User: The target is a DUF6883 domain-containing protein from Solirubrobacterales, possibly just one domain of it, and the binder is a nanobody.

Target sequence: MSWPPIVGDRLPRAAEAFGITEKLVTYSLNIDHPDGGPKAKGFEQILGITLADVDHLAKTLCREVLDAVITNVRDNAPFGFVCGVRLPVTGLRERSDRVIVIQTAWHLEHADDRPRLVTAYISG

Starting nanobody: QVQLVESGGGLVQAGGSLRLSCAASGFTFSKINMRWYRQAPGKEREWVAAILAKSGSAYYADSVKGRFTISRDNAKNTVYLQMNSLKPEDTAVYYCNVDTSRNPDRMIEYWGQGTQVTVSA

A model of the two together, with the target as the first chain:
Amino acid sequence: MSWPPIVGDRLPRAAEAFGITEKLVTYSLNIDHPDGGPKAKGFEQILGITLADVDHLAKTLCREVLDAVITNVRDNAPFGFVCGVRLPVTGLRERSDRVIVIQTAWHLEHADDRPRLVTAYISG
Amino acid sequence: QVQLVESGGGLVQAGGSLRLSCAASGFTFSKINMRWYRQAPGKEREWVAAILAKSGSAYYADSVKGRFTISRDNAKNTVYLQMNSLKPEDTAVYYCNVDTSRNPDRMIEYWGQGTQVTVSA
């Protein structure tokens, strides 16, 4: 694995990505989070995905990240790098015919670390 | 700098209870969310619970919901995990964990050294 991570490479150790359910529950799907609430609204309004659907979204992210490529790398010194990865997500219920590419960010603190979810959101 | 020190682990029979503590220093505790993770032998580290600083809201992994309670005491800079109805599959090293970044596009993550919990059948 190359270090630092490189745009165009696959996310290192994507099969071992972690922190997904925690960030979705406490932040990205949390309507009541002061900073995450707008992100949670976006998931609901655009894809029909709410906190009740967290297991579905987490499984989707775990699956889609396996083959995704890094689209940007941000220096997070002294704590390594944050890698941006874009992932397709299909909506639920009345939105089930809709596919949106969402933005995700993954932290790699050291070489050979498992990627850890930092955030997931629908960009405008 | 940032320190997280877990305590309260031990050996307990199935059905029993333990209370874990994590004493924190080196950051403004009252403004920062706190989490518990655990790692069982031969398994990956998994999320257990989180408590938000502002709202005080608590969130749990499905495997512990209804049995575990996370709480915090801002005066003592301490987060707790009350573990009831313990099962052998709860056997793990329990870590407290914090992200001290205020930028949602960054992660400045710290882990404690952990405290062992062993639940016998």
């Amino acid at each position: 694995m190359s270090w630092p991570p490189i745009v165009g490479d696959r996310l290192p150790r994507a099969a071992e990505a972690f922190g997904i359910t925690e960030k979705l529950v406490t932040y990205s799907l949390n309507i009541d989070h002061p900073d995450g609430g707008p992100k949670a609204k976006g998931f609901e309004q655009i894809l029909g995905i709410t906190l009740a659907d967290v297991d579905h979204l987490a499984k989707t992210l775990c699956r889609e990240v396996l083959d995704a490529v890094i689209t940007n790398v941000r220096d997070n010194a002294p704590f390594g790098f944050v890698c941006g990865v874009r992932l397709p997500v299909t909506g639920l219920r009345e939105r089930s015919d809709r596919v949106i590419v969402i933005q995700t960010a993954w932290h790699l603190e050291h070489a050979d670390d498992r990627p850890r979810l930092v955030t997931a959101y629908i960009s405008g | 700098q940032v320190q997280l020190v877990e305590s309260g682990g031990g050996l307990v029979q199935a059905g029993g209870s333990l209370r874990l503590s994590c004493a924190a220093s080196g950051f403004t505790f009252s403004k920062i969310n706190m989490r518990w993770y655990r790692q069982a032998p031969g398994k990956e580290r998994e999320w257990v619970a989180a408590i938000l600083a502002k709202s005080g809201s608590a969130y749990y992994a499905d495997s512990v919901k209804g049995r575990f309670t996370i709480s915090r005491d801002n005066a003592k800079n301490t987060v707790y995990l009350q573990m009831n109805s313990l099962k052998p599959e709860d056997t793990a090293v329990y870590y407290c964990n914090v992200d001290t970044s205020r930028n949602p596009d960054r992660m400045i993550e710290y882990w404690g050294q952990g405290t062992q919990v062993t639940v016998s059948a």

How does this design sit?

Reply: The structures and binding effects described here are all inferred by computation, not observed. Numbering is sequential along each chain, without an antibody scheme.

The nanobody uses both loops and framework. Its Arg35, Tyr37 and Trp47 gather around the target's helical Glu22, while Tyr59 in CDR2 lies against the target's Val25 and Thr26 and hydrogen-bonds to Asn30. CDR3 reaches the target's Tyr27, Asn76, Phe79 and Arg116.

User: What if the first step swaps the binder's tyrosine 59 to tryptophan and glutamate 109 to tyrosine?

Reply: The pair is predicted to diminish binding greatly. Trp59 covers the target's Val25, Leu51 and Val54 but gives up the Asn30 bond. Tyr109 in CDR3 trades a salt bridge with the target's Arg116 for hydrogen bonds to it and Lys23. The pose also shifts, and neither swap can be singled out.

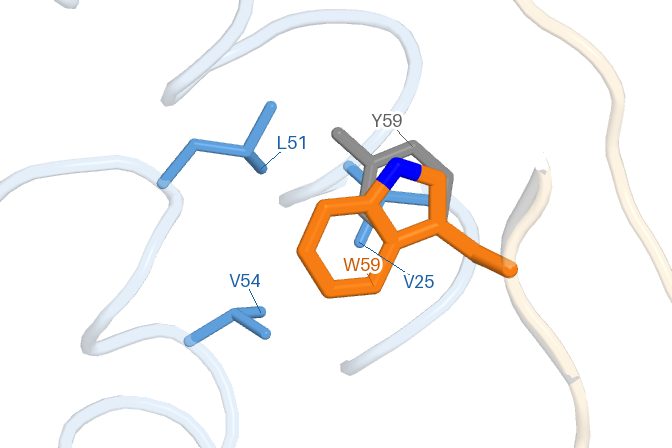
Tyrosine 59 to tryptophan near Val25, Leu51 and Val54, with the old side chain overlaid in gray, the new one orange and target residues blue. Dashes in these pictures mark polar contacts in a single prediction; a bond that most other predictions lack is treated as absent in the text.

User: And asparagine 33 to proline, in CDR1?

Reply: It underperforms the starting design in silico. Asn33 has no stable partner, whereas proline touches the target's Thr26 and His33. But the nanobody moves and its Tyr59 loses Thr26 and Asn30, which may outweigh the gain.

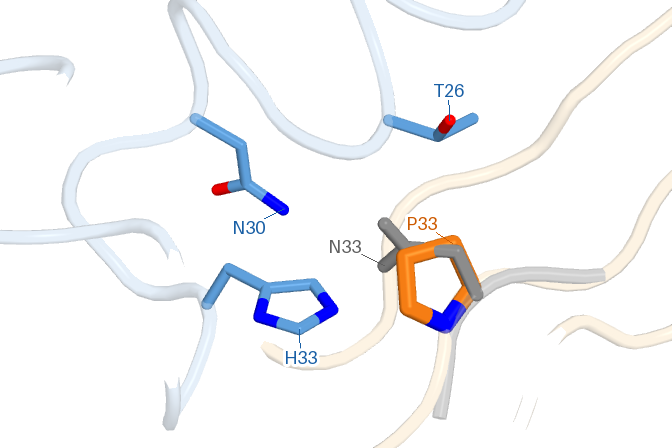
Asparagine 33 to proline beside the target's Thr26, Asn30 and His33.

User: What about methionine 107 to glycine with glutamate 109 to tyrosine?

Reply: This comes out ahead in the prediction and becomes the best design so far. Met107 rests against the target's His107, Arg116 and Val118, with a backbone bond to Asn76; glycine instead bonds its backbone to Arg116. Tyr109 gives up the salt bridge but stays against Arg116 and hydrogen-bonds to the target's Glu22.

The pose shifts, letting the binder's Asn33 and Arg35 hydrogen-bond to Thr26. Removing methionine's bulk may allow this fit, though the credit belongs to the pair.

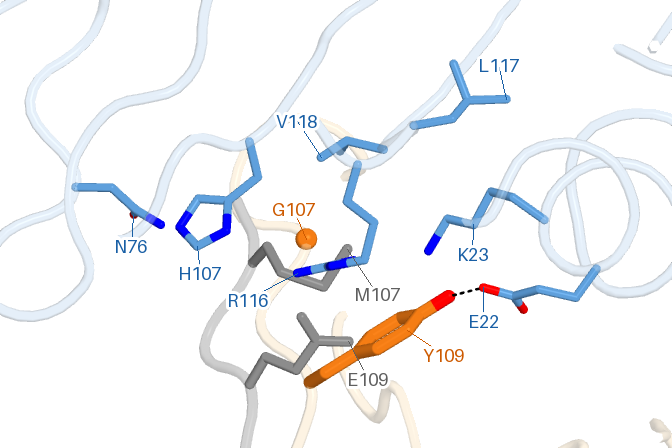
Methionine 107 to glycine and glutamate 109 to tyrosine among the target's Glu22, Asn76, Arg116 and Val118.

User: Building on that, how does asparagine 33 to threonine fare?

Reply: It is expected to be a much weaker binder. Asn33 now bonds to the backbone of the target's Thr26, which the shorter threonine apparently cannot reach. The binder's Arg35 loses its Thr26 bond too.

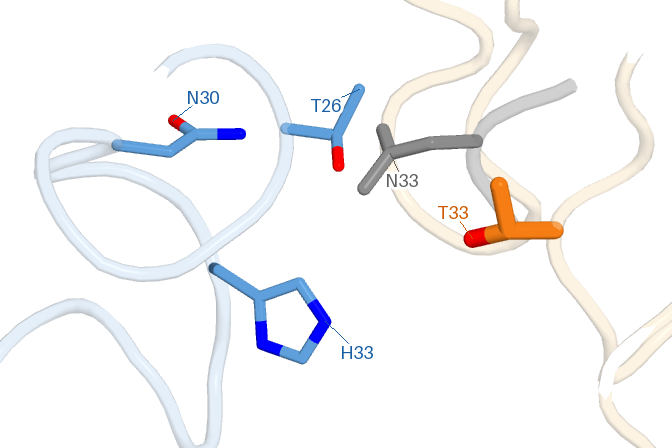
Asparagine 33 to threonine near the target's Thr26, Asn30 and His33.

User: Suppose tyrosine 59 goes to arginine and glycine 107 to aspartate?

Reply: Together they are predicted to be very harmful, and the complex cannot be modelled reliably. Tyr59 lies on the target's nonpolar Val25 and Leu51, where a charge may be unwelcome, and aspartate could crowd Gly107's backbone approach to Arg116. Either could be responsible.

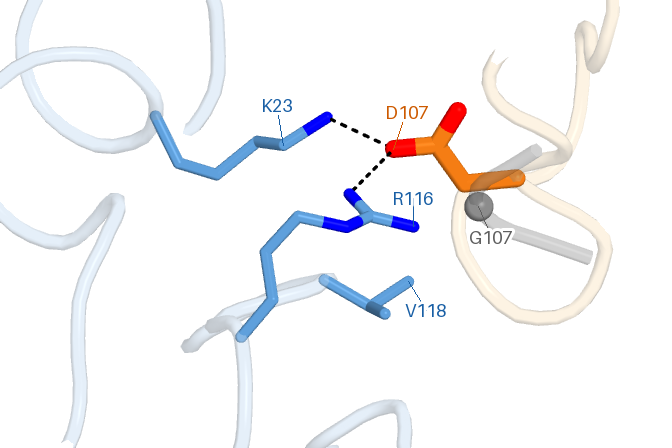
Glycine 107 to aspartate near the target's Lys23, Arg116 and Val118.

User: What does lysine 54 to tyrosine do in CDR2?

Reply: That swap is predicted to diminish binding. Lysine rests against the target's Asp32, while tyrosine only grazes Asp32 and Pro34. A flexible, positive side chain probably suits this acidic loop better.

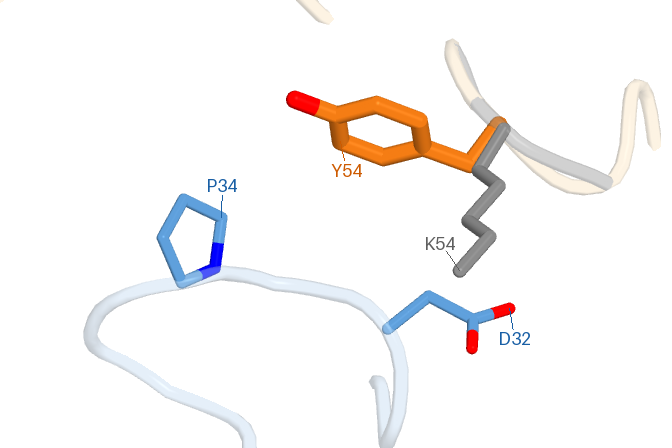
Lysine 54 to tyrosine beside the target's Asp32 and Pro34.

User: And leucine 52 to isoleucine with tyrosine 59 to aspartate?

Reply: The variant falls far behind in the prediction, with no dependable placement. Isoleucine's earlier branching might disturb Leu52's fit against the target's Thr26, and aspartate would put a charge by Val25 and Leu51. Their effects cannot be separated.

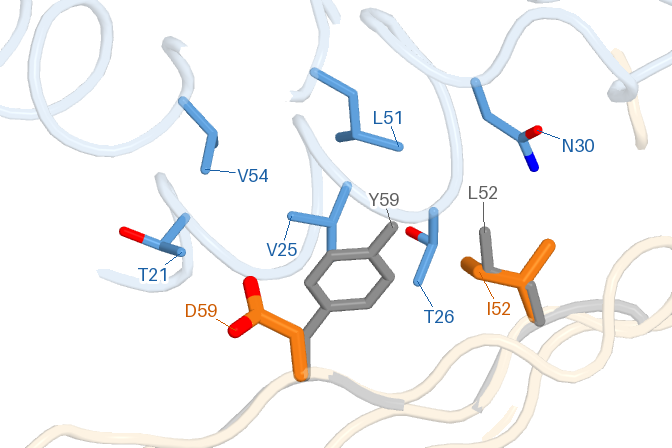
Leucine 52 to isoleucine and tyrosine 59 to aspartate, overlaid on the earlier pose near the target's Val25, Thr26 and Leu51.

User: How about aspartate 105 to glutamate in CDR3?

Reply: It is predicted to be harmless but no real help, so aspartate stays. A backbone bond to the target's Arg74 gives way to contact with Thr119, seemingly an even trade that keeps the charge.

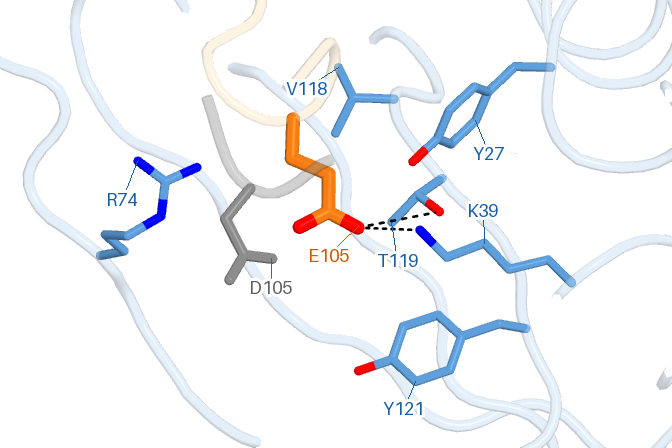
Aspartate 105 to glutamate near the target's Lys39, Arg74 and Thr119.

User: What about lysine 54 to histidine?

Reply: Histidine underperforms in silico. It still touches the target's Asp32, so contacts alone don't explain this. Like tyrosine, though, it is mostly uncharged, which suggests that lysine's charge matters.

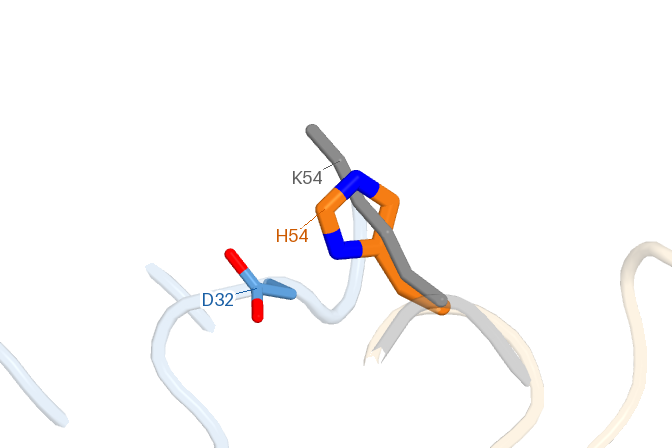
Lysine 54 to histidine beside the target's Asp32.

User: And arginine 35 to asparagine in CDR1?

Reply: The result is expected to be a weaker binder. Arginine forms a salt bridge with the target's Glu22 and bonds to Thr26, despite sitting near the positive Lys23. Asparagine hydrogen-bonds to Glu22 but loses the bridge and Thr26, apparently costing more than any relief from repulsion.

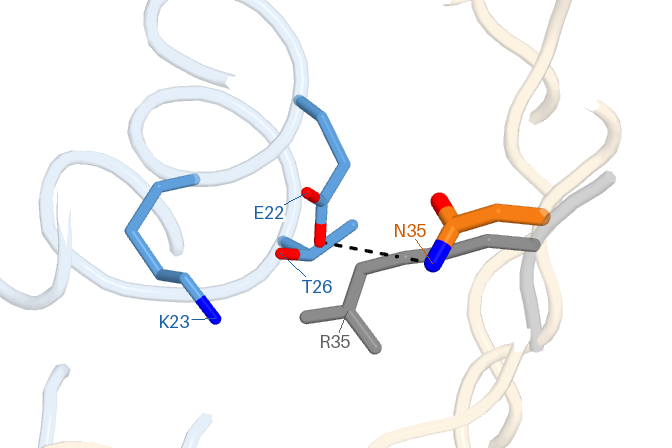
Arginine 35 to asparagine by the target's Glu22, Lys23 and Thr26.

User: What if arginine 35 goes to tyrosine and aspartate 105 to serine?

Reply: This pair underperforms severely in silico, and its position on the target is uncertain. Tyrosine cannot form a salt bridge with the target's Glu22, a plausible cost given the previous step, but serine may contribute too.

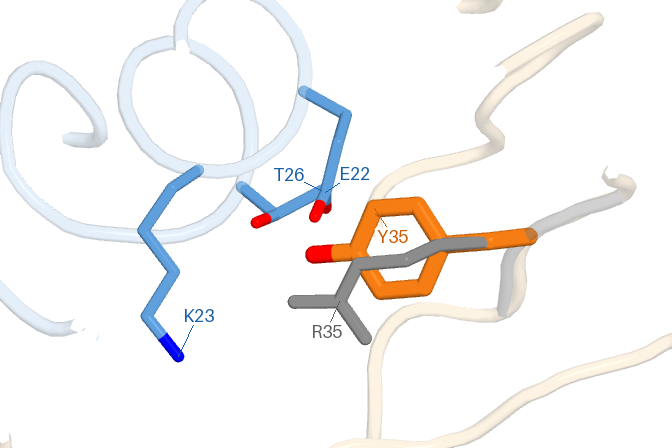
Arginine 35 to tyrosine, overlaid on the earlier pose near the target's Glu22, Lys23 and Thr26.

User: How does tyrosine 59 to tryptophan do by itself?

Reply: It is predicted to boost binding, giving a new best design so far. The larger ring keeps the target's Val25 and Leu51 and adds Val54, probably covering this hydrophobic patch more fully. Elsewhere, the binder's Asp105 gains a salt bridge with Lys39 and contact with Thr119.

This design differs from the first step's variant only in having Gly107 rather than Met107, so that position strongly affects how the same aromatic residues fare.

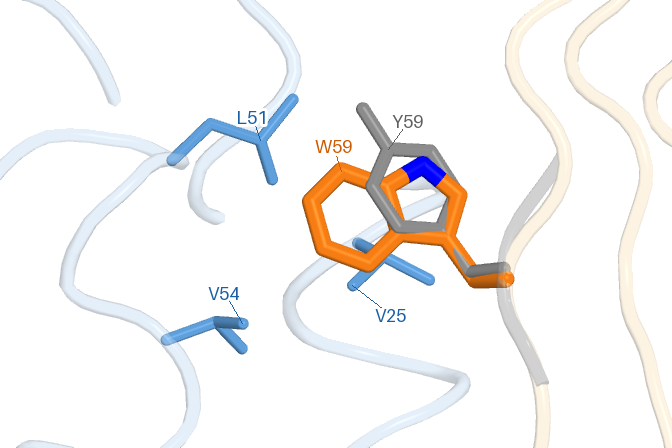
Tyrosine 59 to tryptophan against the target's Val25, Leu51 and Val54.

User: With that kept, what about serine 55 to tyrosine in CDR2?

Reply: It comes out far behind in the prediction. Either residue merely brushes the target's Asp32, so local contacts explain little. The binder's distant Asp105 loses Lys39 and Thr119, hinting at an indirect disturbance.

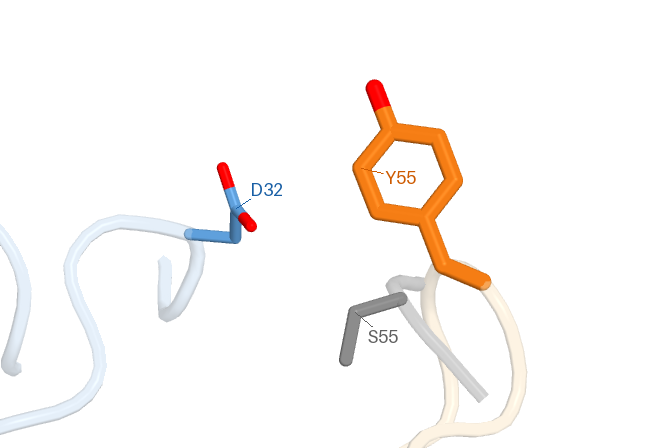
Serine 55 to tyrosine near the target's Asp32.

User: And proline 104 to isoleucine in CDR3?

Reply: This swap is predicted to be helpful and joins the best design so far. Isoleucine keeps proline's contact with the target's Tyr27 and exchanges His33 for Asp35. The binder's Ser101 gains a hydrogen bond to Asp35, although Asp105 loses Thr119. Removing proline's backbone constraint may let the loop settle better.

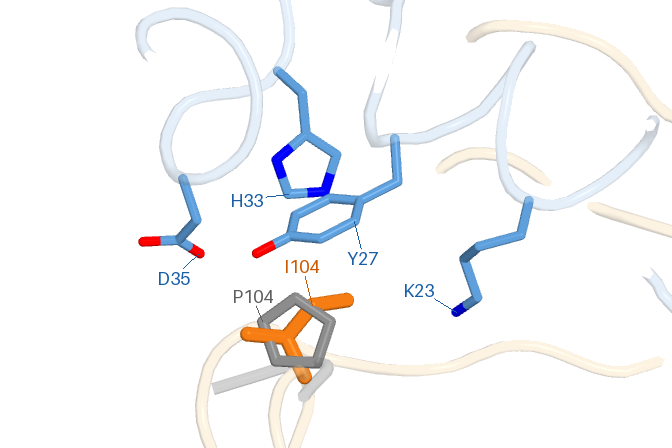
Proline 104 to isoleucine among the target's Tyr27, His33 and Asp35.

User: What happens with tyrosine 109 to tryptophan?

Reply: Tryptophan is predicted to diminish binding sharply, so tyrosine stays. Tyr109 hydrogen-bonds to the target's Glu22 and nestles against Lys23 and Arg116. Tryptophan keeps Arg116 and reaches Phe18, but loses Glu22 and Lys23. CDR3 also loses contacts with the target's Asp35 and a bond to Asn76, suggesting that the bigger ring unsettles the loop.

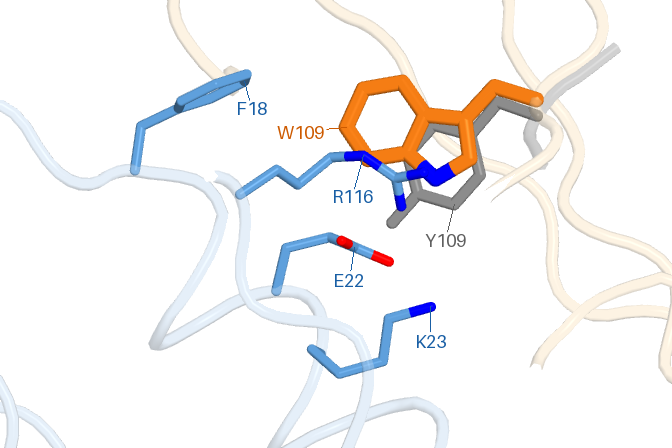
Tyrosine 109 to tryptophan among the target's Phe18, Glu22, Lys23 and Arg116.

User: And asparagine 33 to tryptophan with arginine 106 to lysine?

Reply: That variant is expected to be a far weaker binder, with no trustworthy model of the complex. The swaps endanger Asn33's bond to the target's Thr26 and Arg106's bonds to Asn76, but which matters more is unresolved.

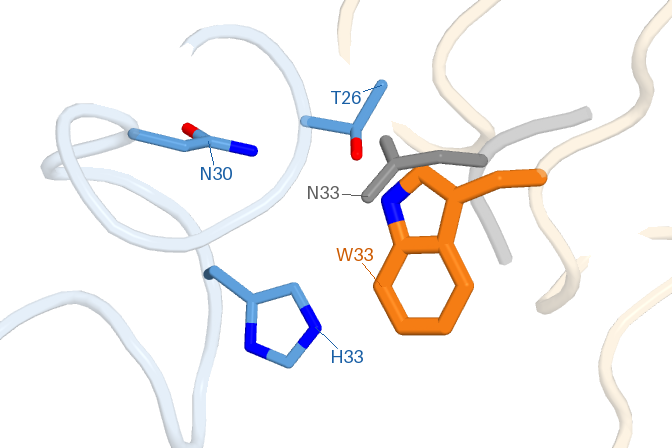
Asparagine 33 to tryptophan near the target's Thr26, Asn30 and His33.

User: Which design is best overall?

Reply: The one combining tyrosine 59 to tryptophan, proline 104 to isoleucine, methionine 107 to glycine and glutamate 109 to tyrosine. It far outperforms the starting design in silico, and its interface is predicted with confidence.

Its sequence: QVQLVESGGGLVQAGGSLRLSCAASGFTFSKINMRWYRQAPGKEREWVAAILAKSGSAWYADSVKGRFTISRDNAKNTVYLQMNSLKPEDTAVYYCNVDTSRNIDRGIYYWGQGTQVTVSA

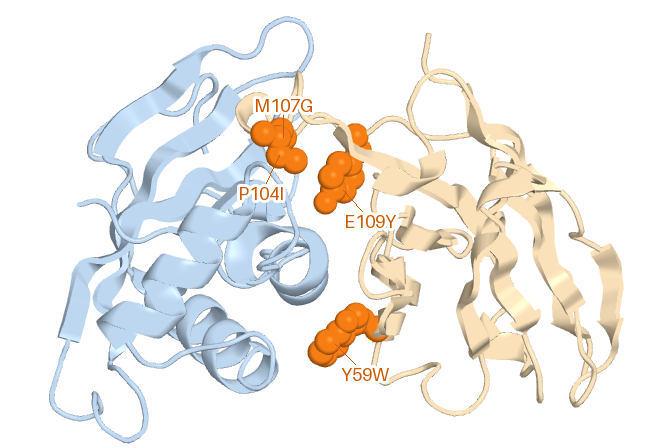
The whole final complex, with the target pale blue, the binder pale orange and side chains that differ from the start as orange spheres.

User: So what does this target want from a binder?

Reply: The predictions favor polar partners for the target's Glu22 and Thr26: a long, positive Arg35, an amide at Asn33, and Tyr109 with its hydroxyl. The target's Val25, Leu51 and Val54 suit a large aromatic, Trp59, provided it comes with tiny Gly107, whose backbone meets Arg116. Hydrophobic Ile104 suits the target's Tyr27, and positive Lys54 suits its Asp32.

The binder's Arg106 and Asp105 add bonds to Asn76 and Lys39, and framework Tyr37, Glu44 and Trp47 support the interface, though these steps don't isolate how much each contributes.

The predictions argue against replacing Asn33, removing the charge at binder position 35 or 54, and using bulkier rings at 55 or 109. Charged residues at 59 also look risky, although they appear only alongside other swaps.